# Side-chain substitutions in a minibinder against YncA

The target is the L-amino acid N-acyltransferase YncA from *Paraliobacillus ryukyuensis*.

Target sequence: MKIREAVLGDHQAIAKVHVDSWRETYRGIVPQTYLNQLSYADRATLWEKIIASDNTVFVAENEAGDIIGFGNGGKERSGDYPNYQGEVYALYLLTDYQQHGIGKKIVKEIASHLKGLQLNGVLIWVLADNPSVGFYQAIGGKKVDEESVDIGGKQLIEAAYGFDQTIFKS

Starting binder sequence: MELIARVHRGEYDLEIYKDGDLYRARVTETATGESRVFDFYIDDKAEVRFTNPEDAKRFPANLKRHLYYYSLGLFTQ

All structures and outcomes here come from computation, and none from measurement.

## Tyr69Met

Is Tyr69Met in the starting binder predicted to enhance affinity, reduce it or leave it alone?

It is predicted to enhance it. Tyr69, in the binder's second helix, lies against target Val149, Ile151 and Glu158, whereas methionine keeps only Val149. Meanwhile, binder Ala5 meets target Asp150, and the backbone of binder Arg6 gains hydrogen bonds to target Asp150 and Gln155. A slimmer side chain may let the binder's first strand settle closer. This variant becomes the parent, the design on which further substitutions are made.

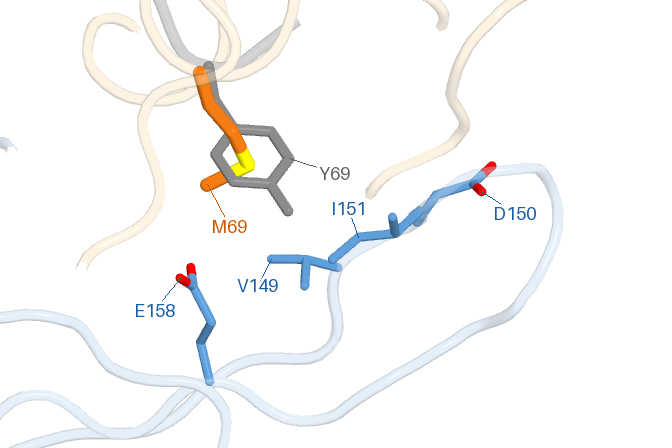
Tyr69Met beside target Val149, Asp150, Ile151 and Glu158, with the old side chain gray, the new one orange and target residues blue. These views use one predicted model apiece and draw its polar contacts as dashes; a bond that most other predictions lack is treated as absent in the text.

## His66Asn

Does His66Asn weaken or strengthen the binder's modelled grip?

Neither: the predicted grip is essentially unchanged. Histidine at this helix position both touches and hydrogen-bonds to target Glu147. Asparagine keeps the bond, which suggests that the ring is dispensable. The first strand trades its newly gained contacts for a backbone pairing between binder Arg6 and target Asp150, and binder Val7 meets target Glu147 and Val149. The parent stays.

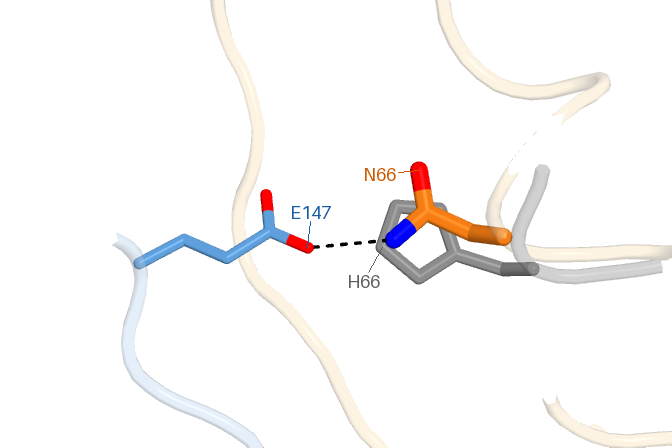
His66Asn with target Glu147.

## Thr76Tyr

If the Thr76Tyr variant were built, would it be expected to outbind the parent?

Probably not; it is predicted to fall short. Thr76, in the binder's tail loop, hydrogen-bonds to the backbone of target Val88, Tyr89 and Trp125 and nestles among target Leu91, Ile124 and Tyr136. Tyrosine gives these up and simply rests on Trp125. Its ring is probably too large for the pocket.

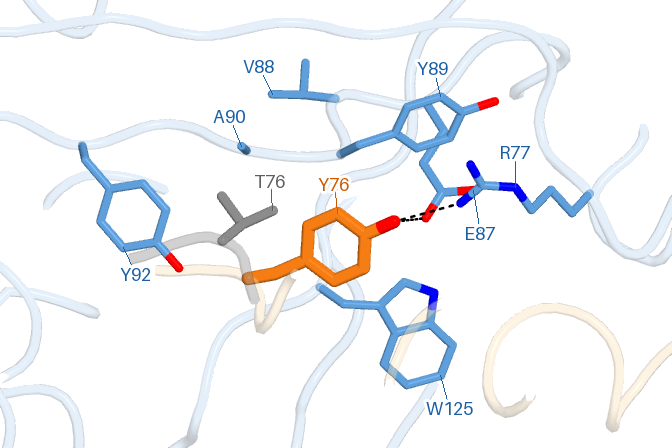
Thr76Tyr with target residues including Val88, Tyr89 and Trp125.

## Met69Lys and Phe75Leu

Do Met69Lys and Phe75Leu together reduce the binder's predicted affinity?

No, they leave it about as it is. Binder position 69 exchanges nonpolar contact with target Val149 for a salt bridge to target Glu158. In the tail, Leu75 keeps phenylalanine's contact with target Trp22 and its backbone bond to target Tyr92, but no longer reaches target Ile151. The new charge pair may offset the lost packing, or each change may matter little. Neither is kept.

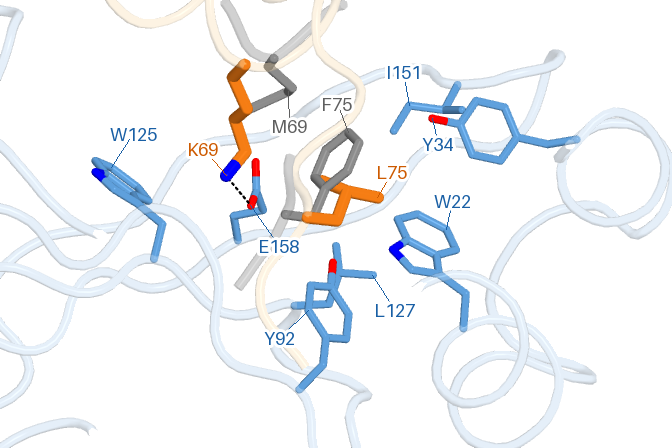
Met69Lys and Phe75Leu with target residues including Trp22, Tyr92, Ile151 and Glu158.

## Arg6Pro

How would predicted binding shift if the binder took on Arg6Pro?

It would likely weaken. Binder Arg6 hydrogen-bonds to target Asp150 and Gln155 through its backbone, while proline merely leans on Asp150. Proline has no backbone NH and fits poorly into strands, which plausibly explains the loss. Farther away, binder Gln77 loses hydrogen bonds to target Thr25 and Leu93.

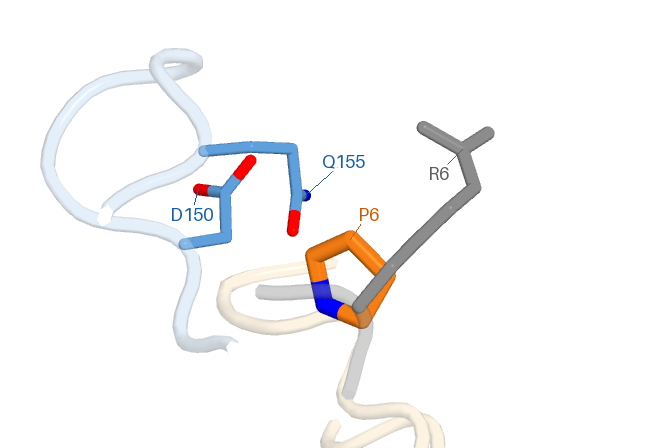
Arg6Pro with target Asp150 and Gln155.

## Arg6Tyr and Glu47Ser

How should the predicted effect of Arg6Tyr with Glu47Ser be classed?

As strongly affinity-reducing. Binder Tyr6 only grazes target Asp150 and Gln155, without arginine's backbone bonds. Glu47, in the binder's fifth strand, only brushes target Asn55, and serine makes no lasting contact. The loosened first strand is a possible cause, but the two substitutions cannot be separated here.

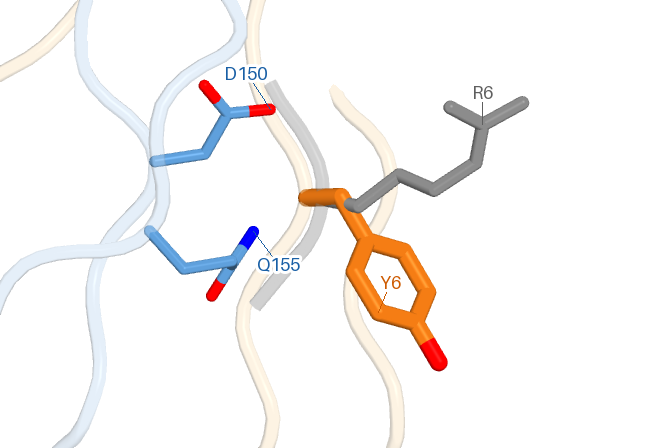
Arg6Tyr with target Asp150 and Gln155.

## Ala61Pro

Is Ala61Pro predicted to loosen or tighten the binder's hold?

Neither; the modelled hold stays much the same. Alanine and proline both sit against target Ser78. Proline often disrupts helices, but position 61 lies early in the binder's second helix, where a missing backbone NH probably costs little. The parent is retained.

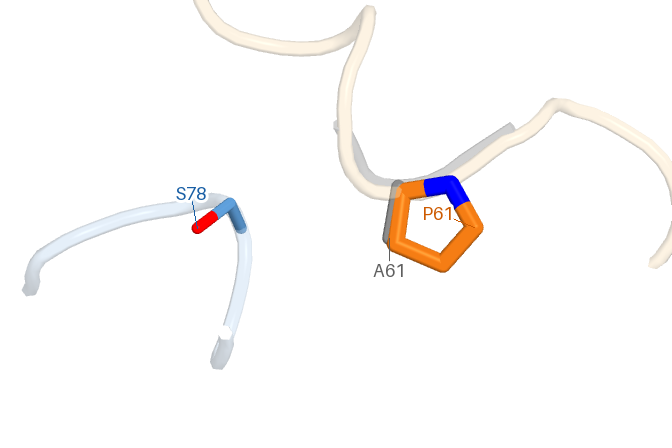
Ala61Pro with target Ser78.

## Thr76Pro

Would a Thr76Pro variant be expected to beat the parent at binding?

Probably not; the prediction puts it behind. Binder Pro76 touches target Tyr89, Ile124 and Trp125 and gains a backbone bond to target Tyr26. However, it loses threonine's hydrogen bonds and its contacts with target Leu91 and Tyr136. The rigid ring may keep the tail from seating fully in the pocket.

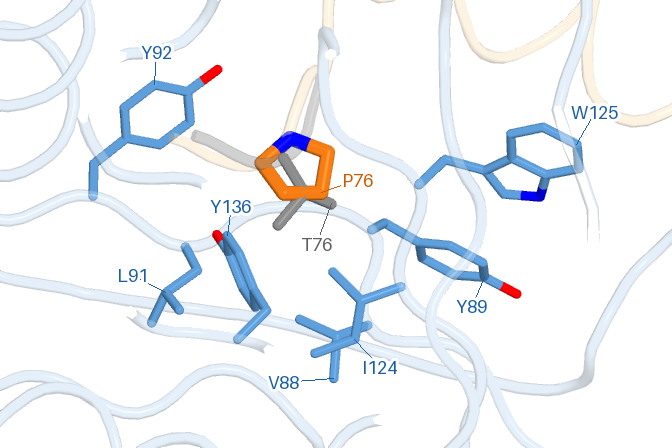
Thr76Pro with target residues including Tyr89, Leu91, Ile124, Trp125 and Tyr136.

## Val7His and Arg65Met

Does combining Val7His with Arg65Met lower predicted affinity?

Yes, sharply, and the binder can no longer be placed reliably on the target. In the parent, binder Val7 hardly reaches target Ser148, while binder Arg65 lies on target Trp125 and forms salt bridges with target Glu147 and Glu158. Methionine cannot pair with those acids. That is a plausible cause, though His7 may contribute and there are no trustworthy new contacts to inspect.

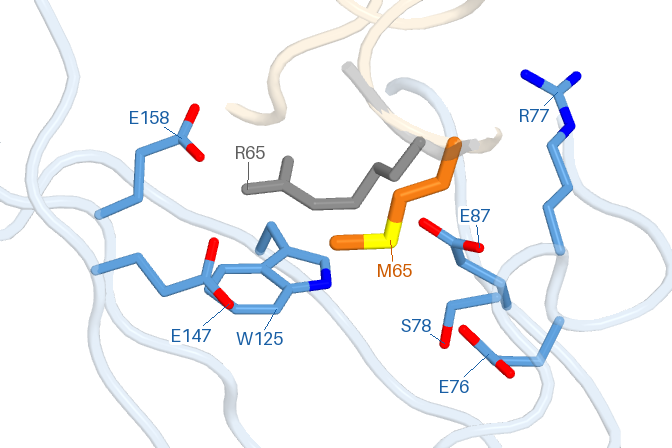
Arg65Met with target residues including Trp125, Glu147 and Glu158.

## His66Asn and Thr76Val

What would happen to modelled binding with both His66Asn and Thr76Val?

It would probably strengthen. Binder Asn66 again keeps the hydrogen bond to target Glu147. Valine resembles threonine in shape but has a methyl in place of the hydroxyl. Binder Val76 gives up the hydroxyl's bonds, packs among target Val88, Ala90, Leu91, Ile124 and Tyr136, and bonds through its backbone to target Tyr26.

Since His66Asn alone made little difference, the gain points to valine, which seems to suit this compact, largely nonpolar pocket. Elsewhere, binder Arg9 and Glu47 gain salt bridges to target Asp80 and Arg77 respectively, and binder Arg6 switches to backbone pairing with target Asp150. Both substitutions pass into the new parent.

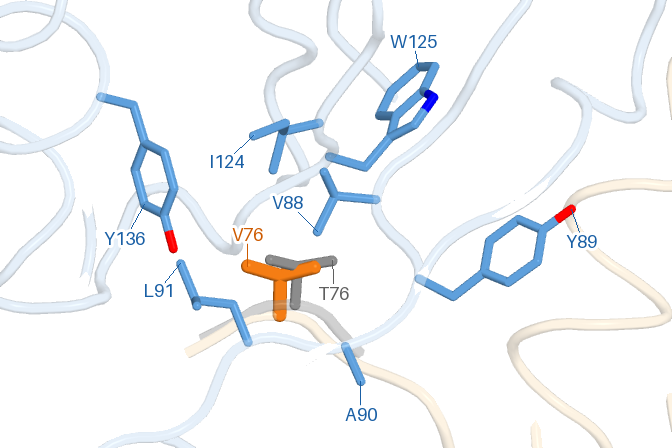
Thr76Val with target residues including Val88, Ala90, Leu91, Ile124 and Tyr136.

## Ile42Glu and Leu72Gln

Are Ile42Glu and Leu72Gln together predicted to be enhancing, reducing or neutral for affinity?

The prediction is affinity-reducing. In the binder's fourth strand, Glu42 turns a glancing contact with target Lys49 into a salt bridge. In the helix, Gln72 keeps leucine's backbone bond to target Arg43 and its contact with target Leu46, but offers Leu46 a more polar partner. Binder Glu47 and Arg65 also lose hold of target Arg77. The new salt bridge apparently does not make up for the other changes.

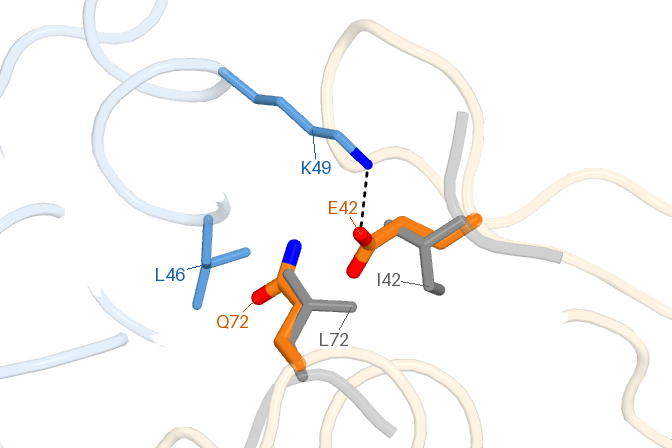
Ile42Glu and Leu72Gln with target Leu46 and Lys49.

## Arg6His

Does Arg6His make the computed grip weaker or stronger?

Neither; it is predicted to stay about level. Binder His6 pairs backbone to backbone with target Asp150, just as arginine does. This suggests that the contact needs a well-placed main chain more than a long, charged side chain. The parent keeps Arg6.

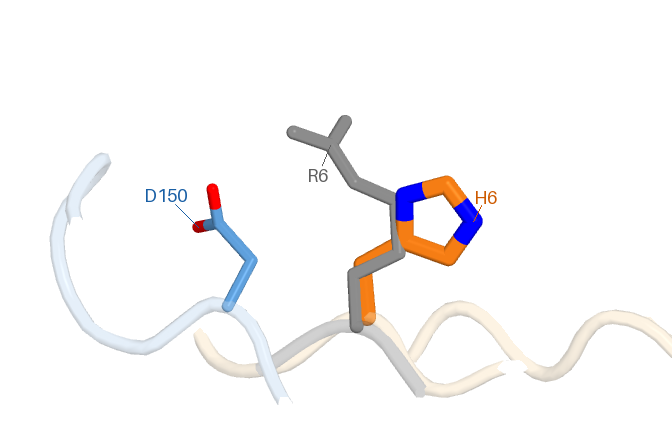
Arg6His with target Asp150.

## Arg9Lys and Ala46Glu

Would a variant carrying Arg9Lys and Ala46Glu be expected to surpass the parent?

Probably not; it is predicted to bind less well. Arg9, in the binder's first strand, forms salt bridges with target Asp80, Asp145 and Glu147 and hydrogen-bonds to target Tyr81. Lysine keeps the charge but loses Asp145 and Tyr81, perhaps because its tip spans less than arginine's broad guanidinium group. Binder Glu46 keeps alanine's contact with target Ile50 and adds target Lys49. Binder Arg65, Tyr70 and Phe75 also lose contacts with target Glu158. Either substitution could be responsible.

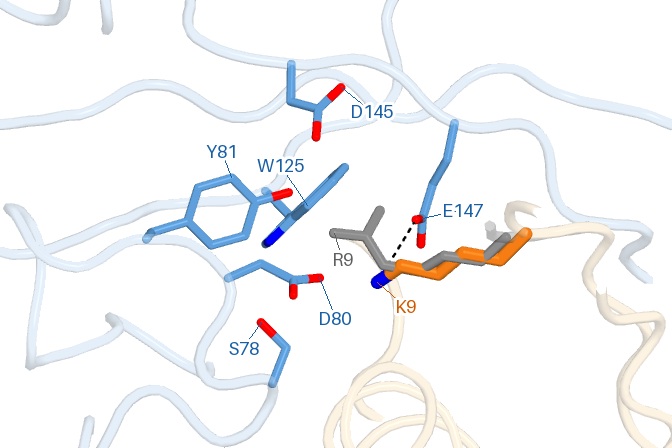
Arg9Lys with target residues including Asp80, Tyr81, Asp145 and Glu147.

## Lys64Arg and Arg65Tyr

Does the pairing of Lys64Arg and Arg65Tyr reduce modelled affinity?

Yes, the predicted drop is large, and no dependable bound arrangement emerges. In the parent's helix, Lys64 rests on target Arg77. Binder Arg65 touches target Arg77 and Trp125 and forms salt bridges with target Glu87, Glu147 and Glu158. Lys64Arg conserves charge, whereas Arg65Tyr removes it. The resemblance to the variant carrying Arg65Met suggests that this acidic patch needs a positive partner, though neither variant changes position 65 alone.

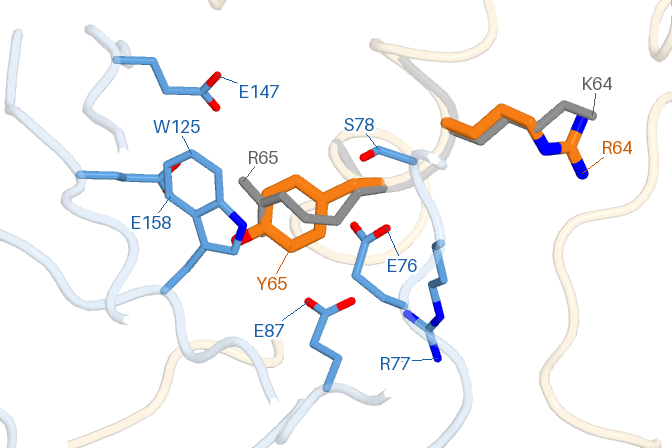
Lys64Arg and Arg65Tyr with target residues including Arg77, Glu87, Trp125, Glu147 and Glu158.

## Arg6Leu and Leu74Ile

Which way would predicted binding move with Arg6Leu and Leu74Ile?

It would likely weaken. Binder Leu6 retains the backbone pairing with target Asp150. In the tail, Ile74 keeps leucine's contact with target Trp47 and adds target Leu46 and Ala90. Elsewhere, binder Arg65 slips off target Arg77, and binder Tyr70 loses its hydrogen bond to target Glu147. The contacts at the substituted positions do not explain the decline.

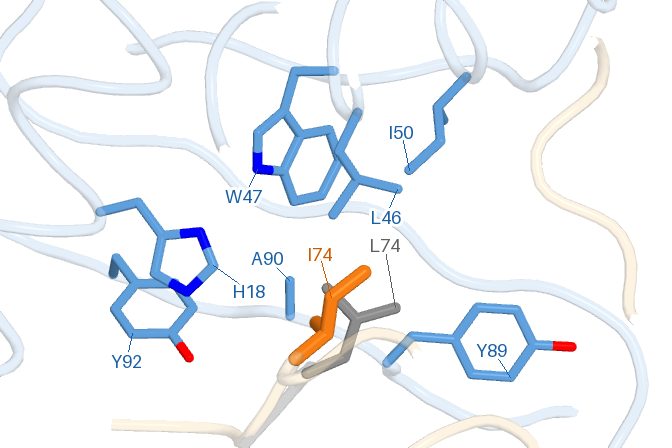
Leu74Ile with target residues including Leu46, Trp47 and Ala90.

## Leu74Thr

In which class does the predicted effect of Leu74Thr fall?

It is strongly affinity-reducing in the prediction. Binder Leu74 lies against target Trp47, while the shorter, more polar threonine only skims that ring and its neighbours. Target Arg77 and Glu87 also lose their salt bridges to binder Glu47 and Arg65 respectively. The site appears to need leucine's nonpolar reach, and perhaps its shape, given the isoleucine variant.

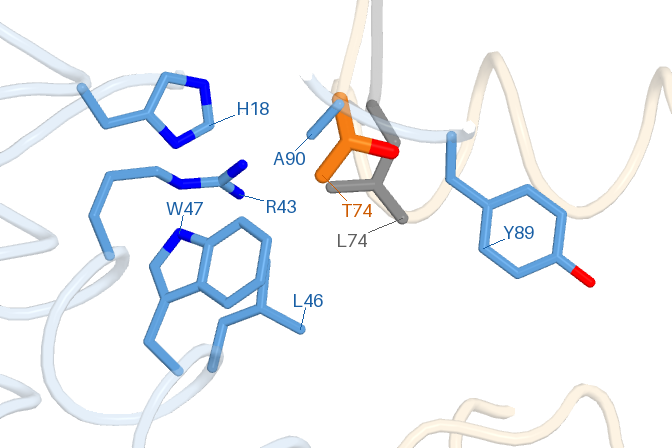
Leu74Thr with target residues including Leu46, Trp47, Tyr89 and Ala90.

## Arg9Leu

Is Arg9Leu expected to weaken or strengthen the grip on the target?

It is predicted to weaken it greatly. Binder Leu9 scarcely reaches target Glu147, and arginine's salt bridges to target Asp80, Asp145 and Glu147 vanish, along with its bond to target Tyr81. Binder Met69, Tyr70 and Leu74 gain some packing, apparently too little to compensate. This lone substitution supports the inference that the acidic cluster needs a long, positively charged partner.

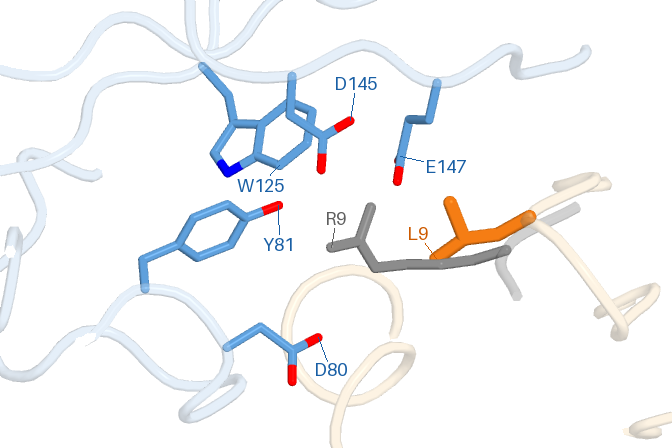
Arg9Leu with target Asp80, Tyr81, Trp125, Asp145 and Glu147.

## What the predictions favor against YncA

The best design carries His66Asn, Tyr69Met and Thr76Val. It is predicted to bind far better than the starting binder, with a confidently modelled interface.

Final binder sequence: MELIARVHRGEYDLEIYKDGDLYRARVTETATGESRVFDFYIDDKAEVRFTNPEDAKRFPANLKRNLYMYSLGLFVQ

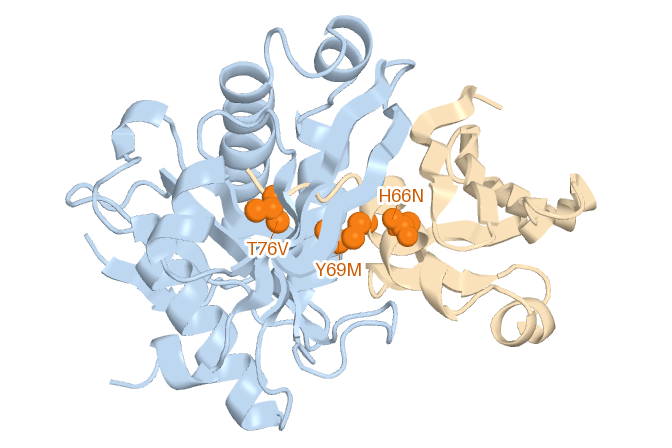
The final complex, with the target pale blue, the binder pale orange and the side chains that differ from the start as orange spheres.

The predictions favor arginine at binder position 9, facing target Asp80, Asp145 and Glu147, and at position 65, facing target Glu87, Glu147 and Glu158. The evidence is more direct for position 9. Along the binder's helix, asparagine or histidine at 66 can hydrogen-bond to target Glu147, and flexible methionine is preferred to tyrosine at 69, where it ends up against target Tyr89.

In the binder's tail, the models favor nonpolar side chains of the right size: leucine at 74 against target Trp47, and valine at 76 in the pocket formed by target Val88, Ala90, Leu91, Ile124 and Tyr136. Binder Phe75 and Gln77 complete the tail's contacts, on target Trp22 and Thr25 respectively. At binder position 6, arginine or histidine supports backbone pairing with target Asp150.

The predictions argue against uncharged residues at binder positions 9 and 65, proline at 6 or 76, a bulky ring at 76 and a short polar side chain at 74.